User: The target is the RNA polymerase sigma-70 region 4 domain-containing protein from Anaerostipes hadrus.

Target sequence: MDKKKLRQYRSLKREQKMLEDKMEKLNERAERIPTVAGTVKGSMNTFPYIETHMRVVMSEPKQTDVIYRQMMINGKRQEQVDELLTEIEEFISLIPDSNARQIFELIYLNGKTQQEVGEQLGYTKGRISQIVSENLKD

Starting minibinder: MSAKQKRLIRSFERAKREFEAVLKEYKKAKDGKKKAKTLIYLKAILYQMEWLEKRYKRAAEEE

Advisor: Every structure and effect here is predicted, and none comes from measurement.

User: Is E18→F/Q48→N an improvement on the starting template? Binder E18 grazes target T35 and Y68, while Q48 hydrogen-bonds to target N27 and rests against M71.

Advisor: No, it's a large predicted step backward. No reliable complex emerges. The shorter asparagine may fall short of N27, or phenylalanine may crowd its neighbours; the pair doesn't separate these possibilities.

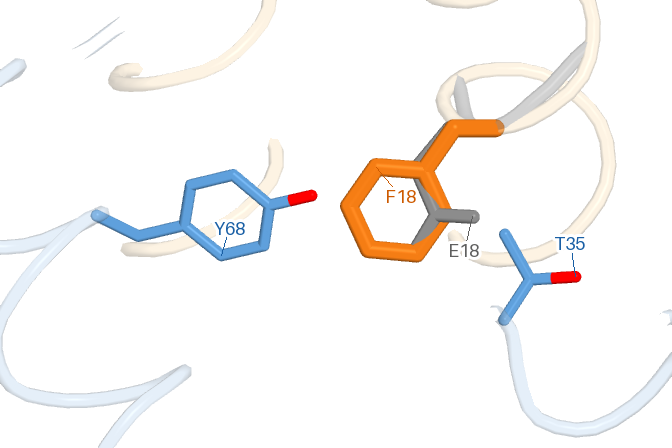
E18→F on the template's pose, with the old side chain gray, the new one orange and target T35 and Y68 blue. Only one of the repeated predictions is pictured each time, with dashes for its possible hydrogen bonds; some don't hold up in repeat predictions, and the text doesn't count them.

User: Identify the impact of Y41→F/L52→T on binding strength. Binder Y41 lies against target D65 and Y68, hydrogen-bonding to D65; L52 brushes target N27.

Advisor: Predicted binding strength decreases sharply, and the binder's placement becomes uncertain. Phenylalanine cannot donate a hydrogen bond to D65, and threonine suits helices less than leucine does, so either could be responsible.

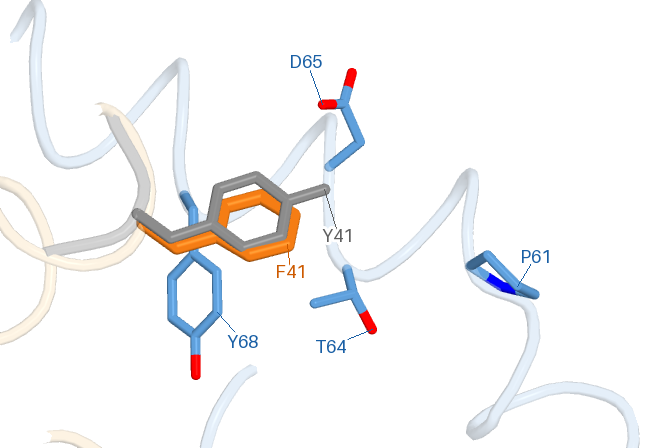
Y41→F on the template's pose, near target T64, D65 and Y68.

User: How does E18→I/W51→F alter recognition? Binder E18 skims target T35 and Y68, and W51 covers target M23, E24 and N27.

Advisor: Predicted recognition improves greatly, and this becomes the template. I18 lightly touches Y68, while F51 sits against M23 and E24. A smaller ring may fit that helix face better, and removing E18's charge may help near an acidic surface, but neither edit is isolated.

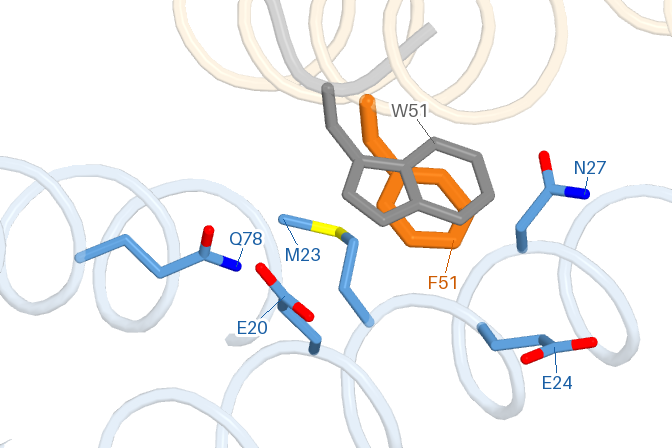
W51→F beside target M23, E24 and N27.

User: What would you expect from A21→I/F51→Q? Binder A21 contacts target I50, and F51 contacts target M23 and E24.

Advisor: Expect much weaker binding, likely. No dependable pose is found. Polar glutamine probably replaces the ring poorly against M23, though isoleucine may contribute too.

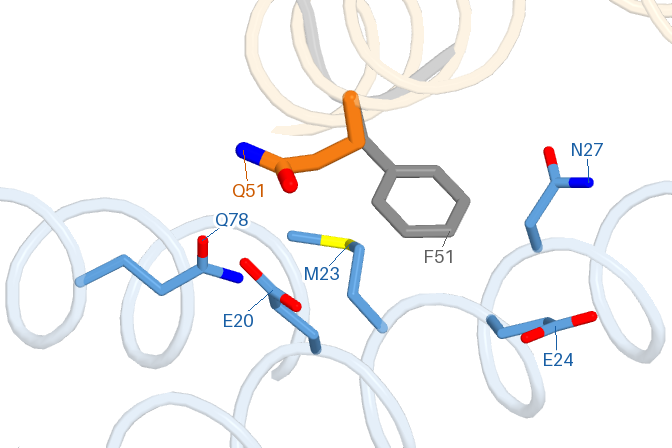
F51→Q on the template's pose, near target M23, E24 and N27.

User: What's the effect of R17→I/Q48→E? Binder R17 has no lasting target contact; Q48 engages target N27 and M71.

Advisor: Negative, as predicted. In a shifted pose, E48 keeps the N27 hydrogen bond and M71 contact, and I17 meets target M54. Binder F51 reaches target E20, and binder K54 pairs with target D82. Contacts don't explain the decline, but both edits make the binder more negative, perhaps unwelcome beside so many acidic residues.

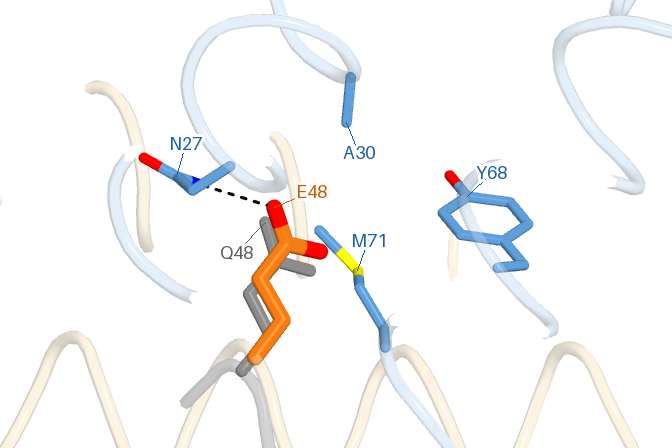
Q48→E beside target N27, Y68 and M71.

User: Is R14→Y/I18→H an improvement? Binder R14 hydrogen-bonds to target A30's backbone and leans on E31; I18 grazes target Y68.

Advisor: No, it's a big step backward in the prediction. H18 touches T35 and hydrogen-bonds to Y68, but Y14 finds no stable partner. The pose moves, and binder I40 loses target R69 while F51 gains target E20. Arginine's backbone grip may matter more than these additions.

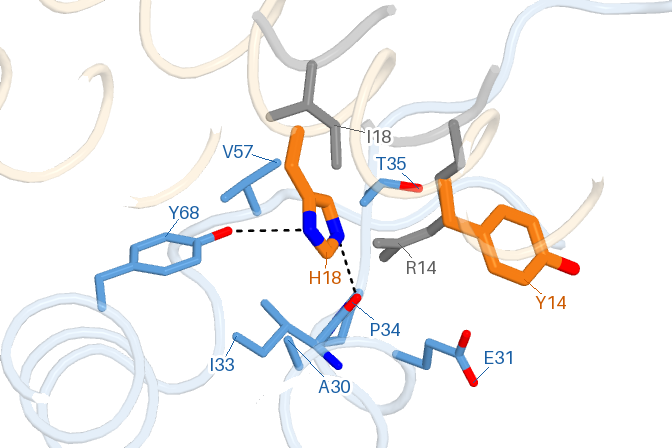
R14→Y/I18→H near target A30, E31, T35 and Y68.

User: Identify the impact of K37→L/L52→A. Binder K37 brushes target D65, and L52 brushes target N27.

Advisor: Computed binding strength falls steeply. L37 skims D65 and R69, and A52 has no steady partner. Binder A44 loses target M72, although F51 gains target E20. These modest changes hardly explain the drop; lysine's charge near D65 or leucine's support of the binder's fold may matter.

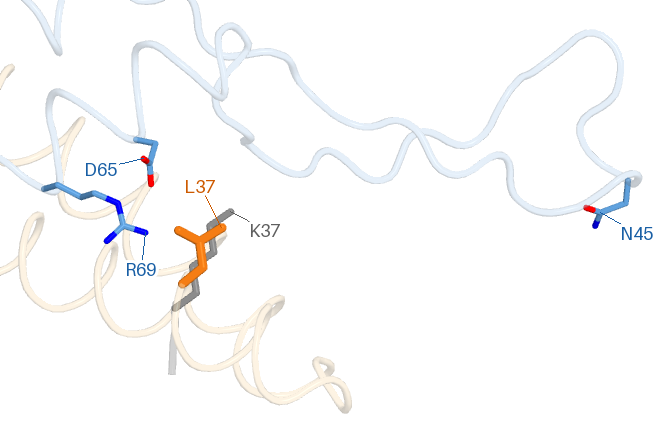
K37→L near target D65 and R69.

User: How does K28→R/Y47→F alter recognition? Binder K28 forms a salt bridge with target E51. Y47 lies along target M72, G75, K76 and E79, hydrogen-bonding to E79.

Advisor: Predicted recognition is essentially unchanged, so the template stays. R28 loses the salt bridge, and F47 keeps the packing without the hydrogen bond. The ring seems to matter more than its hydroxyl.

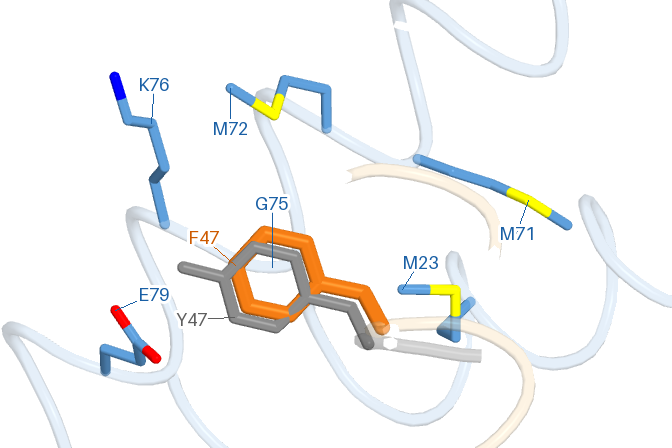
Y47→F beside target M72, G75, K76 and E79.

User: What would you expect from A44→G/Y47→F? Binder A44 nestles against target Y68 and M72, and Y47 spans target M72 to E79.

Advisor: Expect roughly unchanged binding. The pose shifts, with G44 only skimming target Y68, M71 and M72, and binder K43 nearing the like-charged target K76. F47 retains its packing, which may make losing alanine's methyl tolerable.

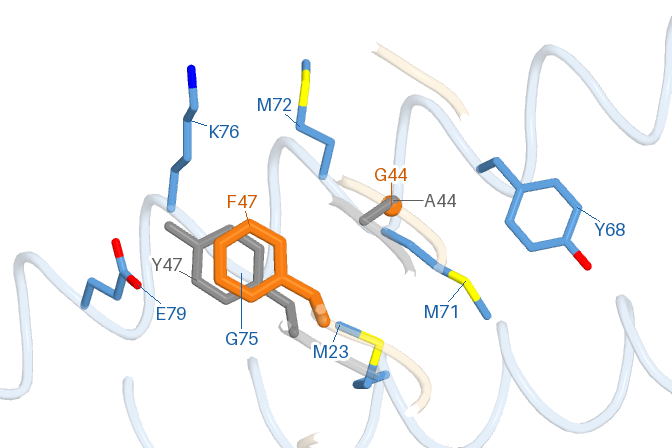
A44→G/Y47→F near target Y68, M72 and E79.

User: What's the effect of Y41→W/K54→R? Binder Y41 contacts target Y68 and hydrogen-bonds to D65; K54 grazes target Q78 and D82.

Advisor: Positive in the prediction, making this the template. W41 keeps both partners and the hydrogen bond, and extends to target T64. R54 forms a salt bridge with target E20, which F51 now touches too. The broader ring, which still carries a donor, and the new charge pair could each help.

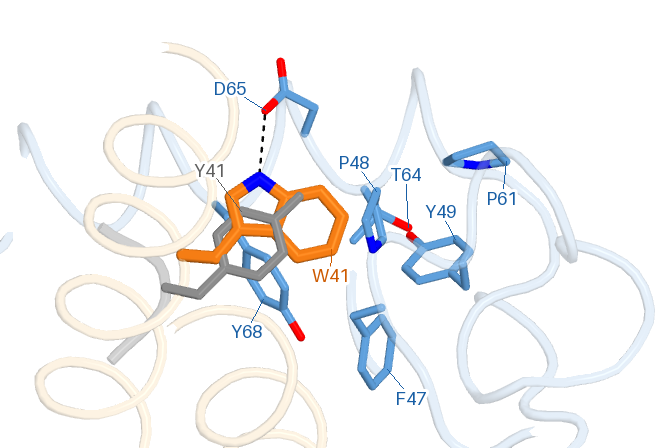
Y41→W beside target T64, D65 and Y68.

User: Is Y47→F/Q48→Y an improvement? Binder Y47 lies between target M72 and E79, and Q48 bridges target N27 and M71.

Advisor: No, it's a major predicted setback, without a credible docked structure. Since Y47→F is tolerated on the previous template, suspicion falls on Y48, probably too bulky for glutamine's place.

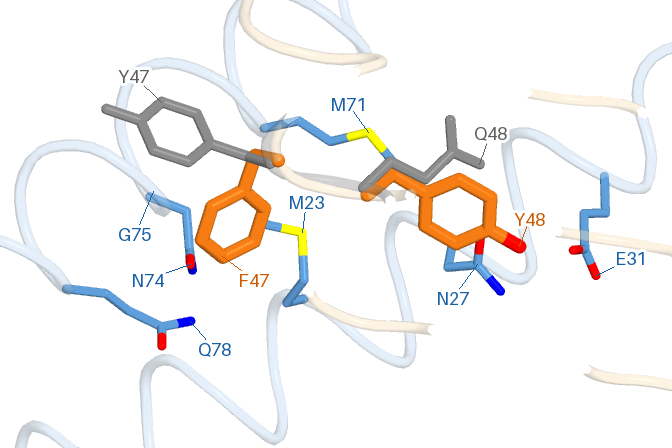
Y47→F/Q48→Y on the template's pose, near target N27, M71 and G75.

User: Identify the impact of S11→L/K34→D. Binder S11 hydrogen-bonds to target E31, while K34 has no regular partner.

Advisor: Predicted binding strength is about the same. L11 rests against E31, and D34 against target Y49. Binder R7 gains a salt bridge to E31, possibly offsetting the lost hydrogen bond, while binder A21 and E25 reach target V57 and V56.

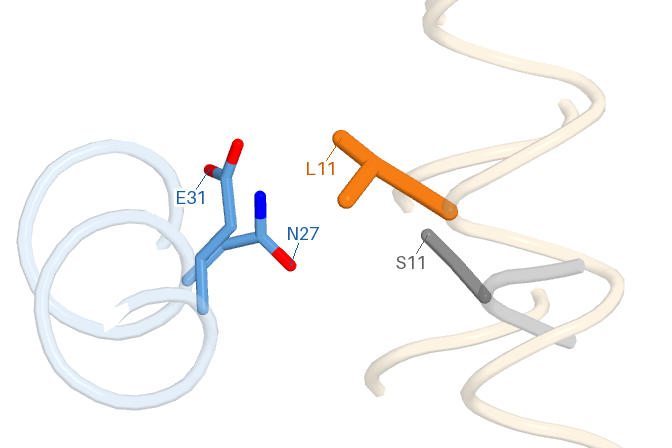
S11→L near target N27 and E31.

User: How does A21→L/R55→T alter recognition? Binder A21 has no persistent contact in this template, and R55 forms a salt bridge with target E24.

Advisor: Modelled recognition is practically unchanged. L21 finds no steady partner, and T55 merely brushes target E20. The E24 salt bridge appears dispensable, perhaps because R54 still supplies positive charge nearby.

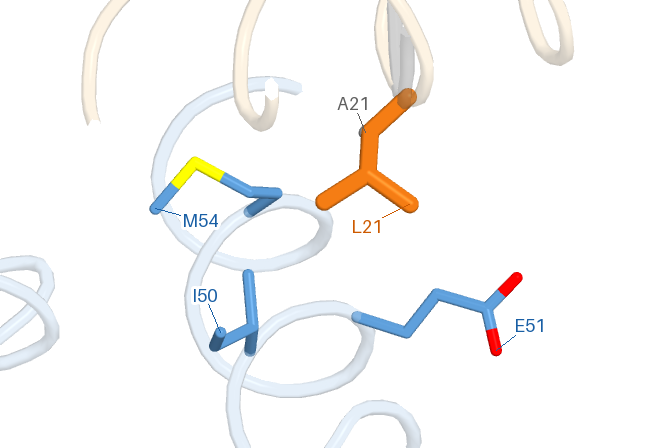
A21→L near target I50, E51 and M54, with the old binder laid onto the new pose.

User: What would you expect from E25→D/K34→M? Neither binder residue consistently touches the target.

Advisor: Expect little change in binding. D25 stays unengaged, while M34 meets target I50. That hydrophobic contact is probably too peripheral to matter.

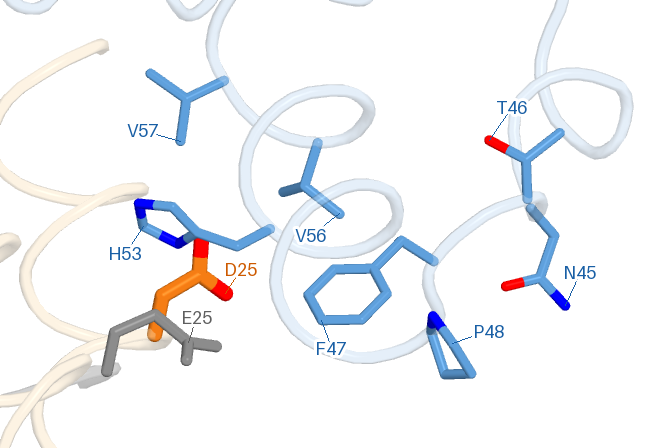
E25→D near target H53, V56 and V57.

User: What's the effect of K43→R/A44→Y? Binder K43 rests on target M72, and A44 on target Y68.

Advisor: Negative, and strongly so in the prediction. The complex cannot be placed with confidence. Position 44 sits close to the target helix, accepting alanine or glycine but probably leaving no room for tyrosine. Arginine's share is unknown.

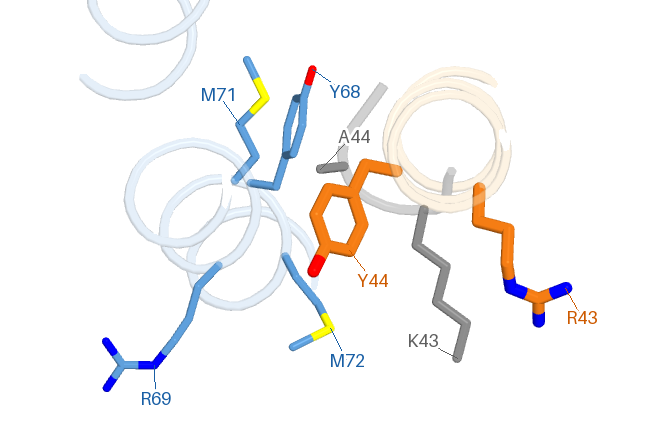
K43→R/A44→Y near target Y68, M71 and M72.

User: Is A21→M/E25→V an improvement? Both binder positions lack stable target contacts.

Advisor: No, it's predicted to be on par. M21 meets target V57, and V25 skims target M54, V56 and V57. Binder V22 also reaches V57, while T38 and W41 reach target M54. This stretch may be too flexible to reward extra packing.

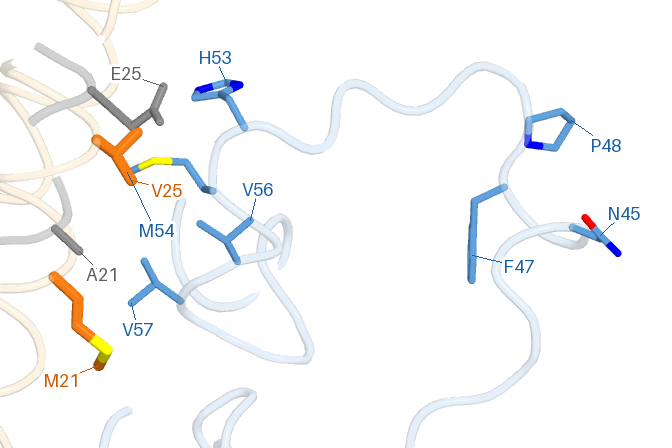
A21→M/E25→V near target M54, V56 and V57.

User: Identify the impact of E25→Q/F51→V. Binder E25 has no fixed partner, while F51 covers target E20, M23, E24 and N27.

Advisor: Predicted binding strength drops heavily, and no trustworthy pose remains. Position 25 tolerates other changes, so valine is the likelier cause. It is hydrophobic but probably too short to cover the ring's patch.

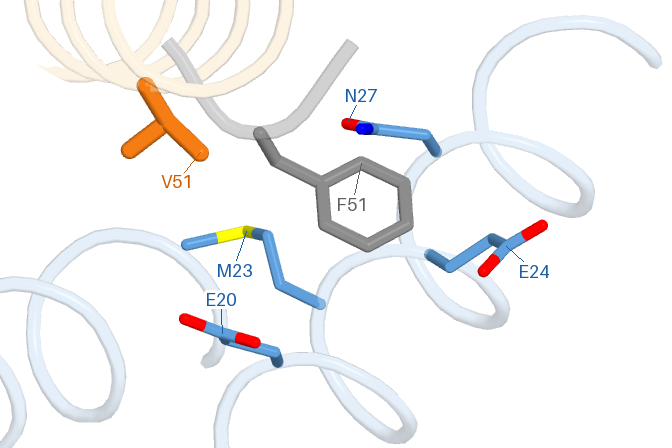
F51→V near target E20, M23, E24 and N27.

User: How does A44→W/Y47→H alter recognition? Binder A44 abuts target Y68, and Y47 contacts target M72, G75, K76 and E79.

Advisor: Predicted recognition worsens greatly, leaving the binding arrangement unresolved. Tryptophan probably overfills position 44, as tyrosine seems to, though the smaller, more polar ring at 47 may also hurt.

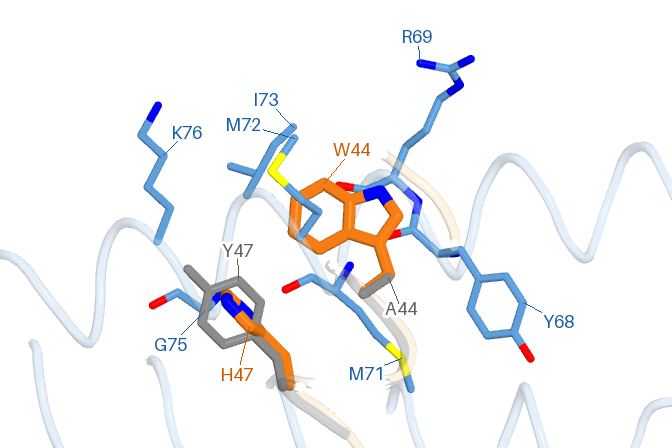
A44→W/Y47→H on the template's pose, near target Y68, M72 and K76.

User: What would you expect from K34→I/I40→E? Binder K34 has no lasting contact, and I40 leans on target R69 and M72.

Advisor: Expect about the same binding. E40 gives up that packing and approaches the like-charged target D65, and binder R14 loses its bond to target A30. Meanwhile I34 meets target Y49, I50 and H53, and binder A21, V22 and E25 reach target V56 or V57. Gains and losses may cancel.

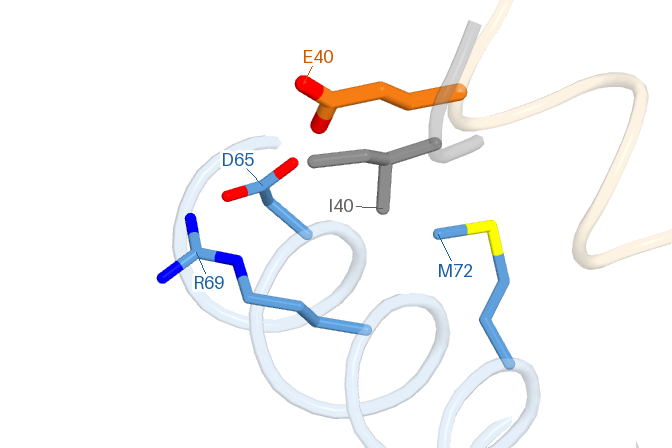
I40→E near target D65, R69 and M72.

User: Which design comes out best, and what does this target want?

Advisor: The best carries E18→I/Y41→W/W51→F/K54→R. Its predicted binding is far better than the start's, with a confidently modelled interface.

Final sequence: MSAKQKRLIRSFERAKRIFEAVLKEYKKAKDGKKKAKTLIWLKAILYQMEFLERRYKRAAEEE

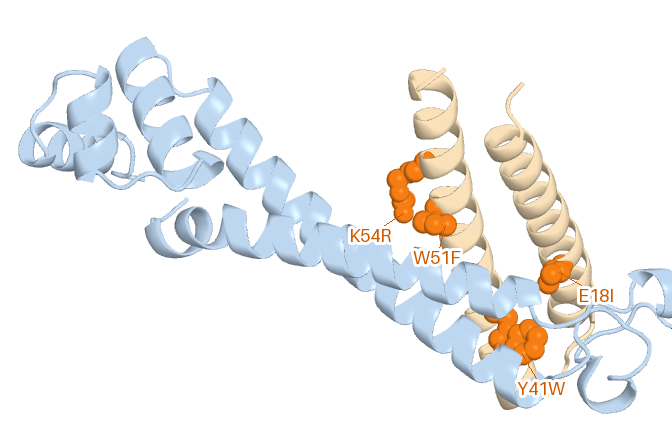
The final complex, target pale blue and binder pale orange, with side chains that differ from the start as orange spheres.

The predictions favor an interface carried by the binder's second helix, though paired edits leave individual roles inferred. Position 41 suits a broad ring with a hydrogen-bond donor for target D65. Position 44 needs to stay small against target Y68, position 47 takes tyrosine or phenylalanine along target M72 to E79, and glutamine fits 48 between target N27 and M71. Phenylalanine at 51 covers target M23 and its neighbours, with arginine at 54 pairing with target E20.

On the binder's first helix, the predictions favor arginine at 14, by target A30 and E31, and isoleucine at 18, which meets target M58 in the final model. Binder positions 11, 25, 34 and 55 look permissive, and extra contacts around target Y49 to V57 bring no clear predicted gain.

The predictions argue against bulk at binder position 44, replacing Q48 and losing the ring at 51. Shrinking L52 also looks risky, since both variants that do so fare much worse.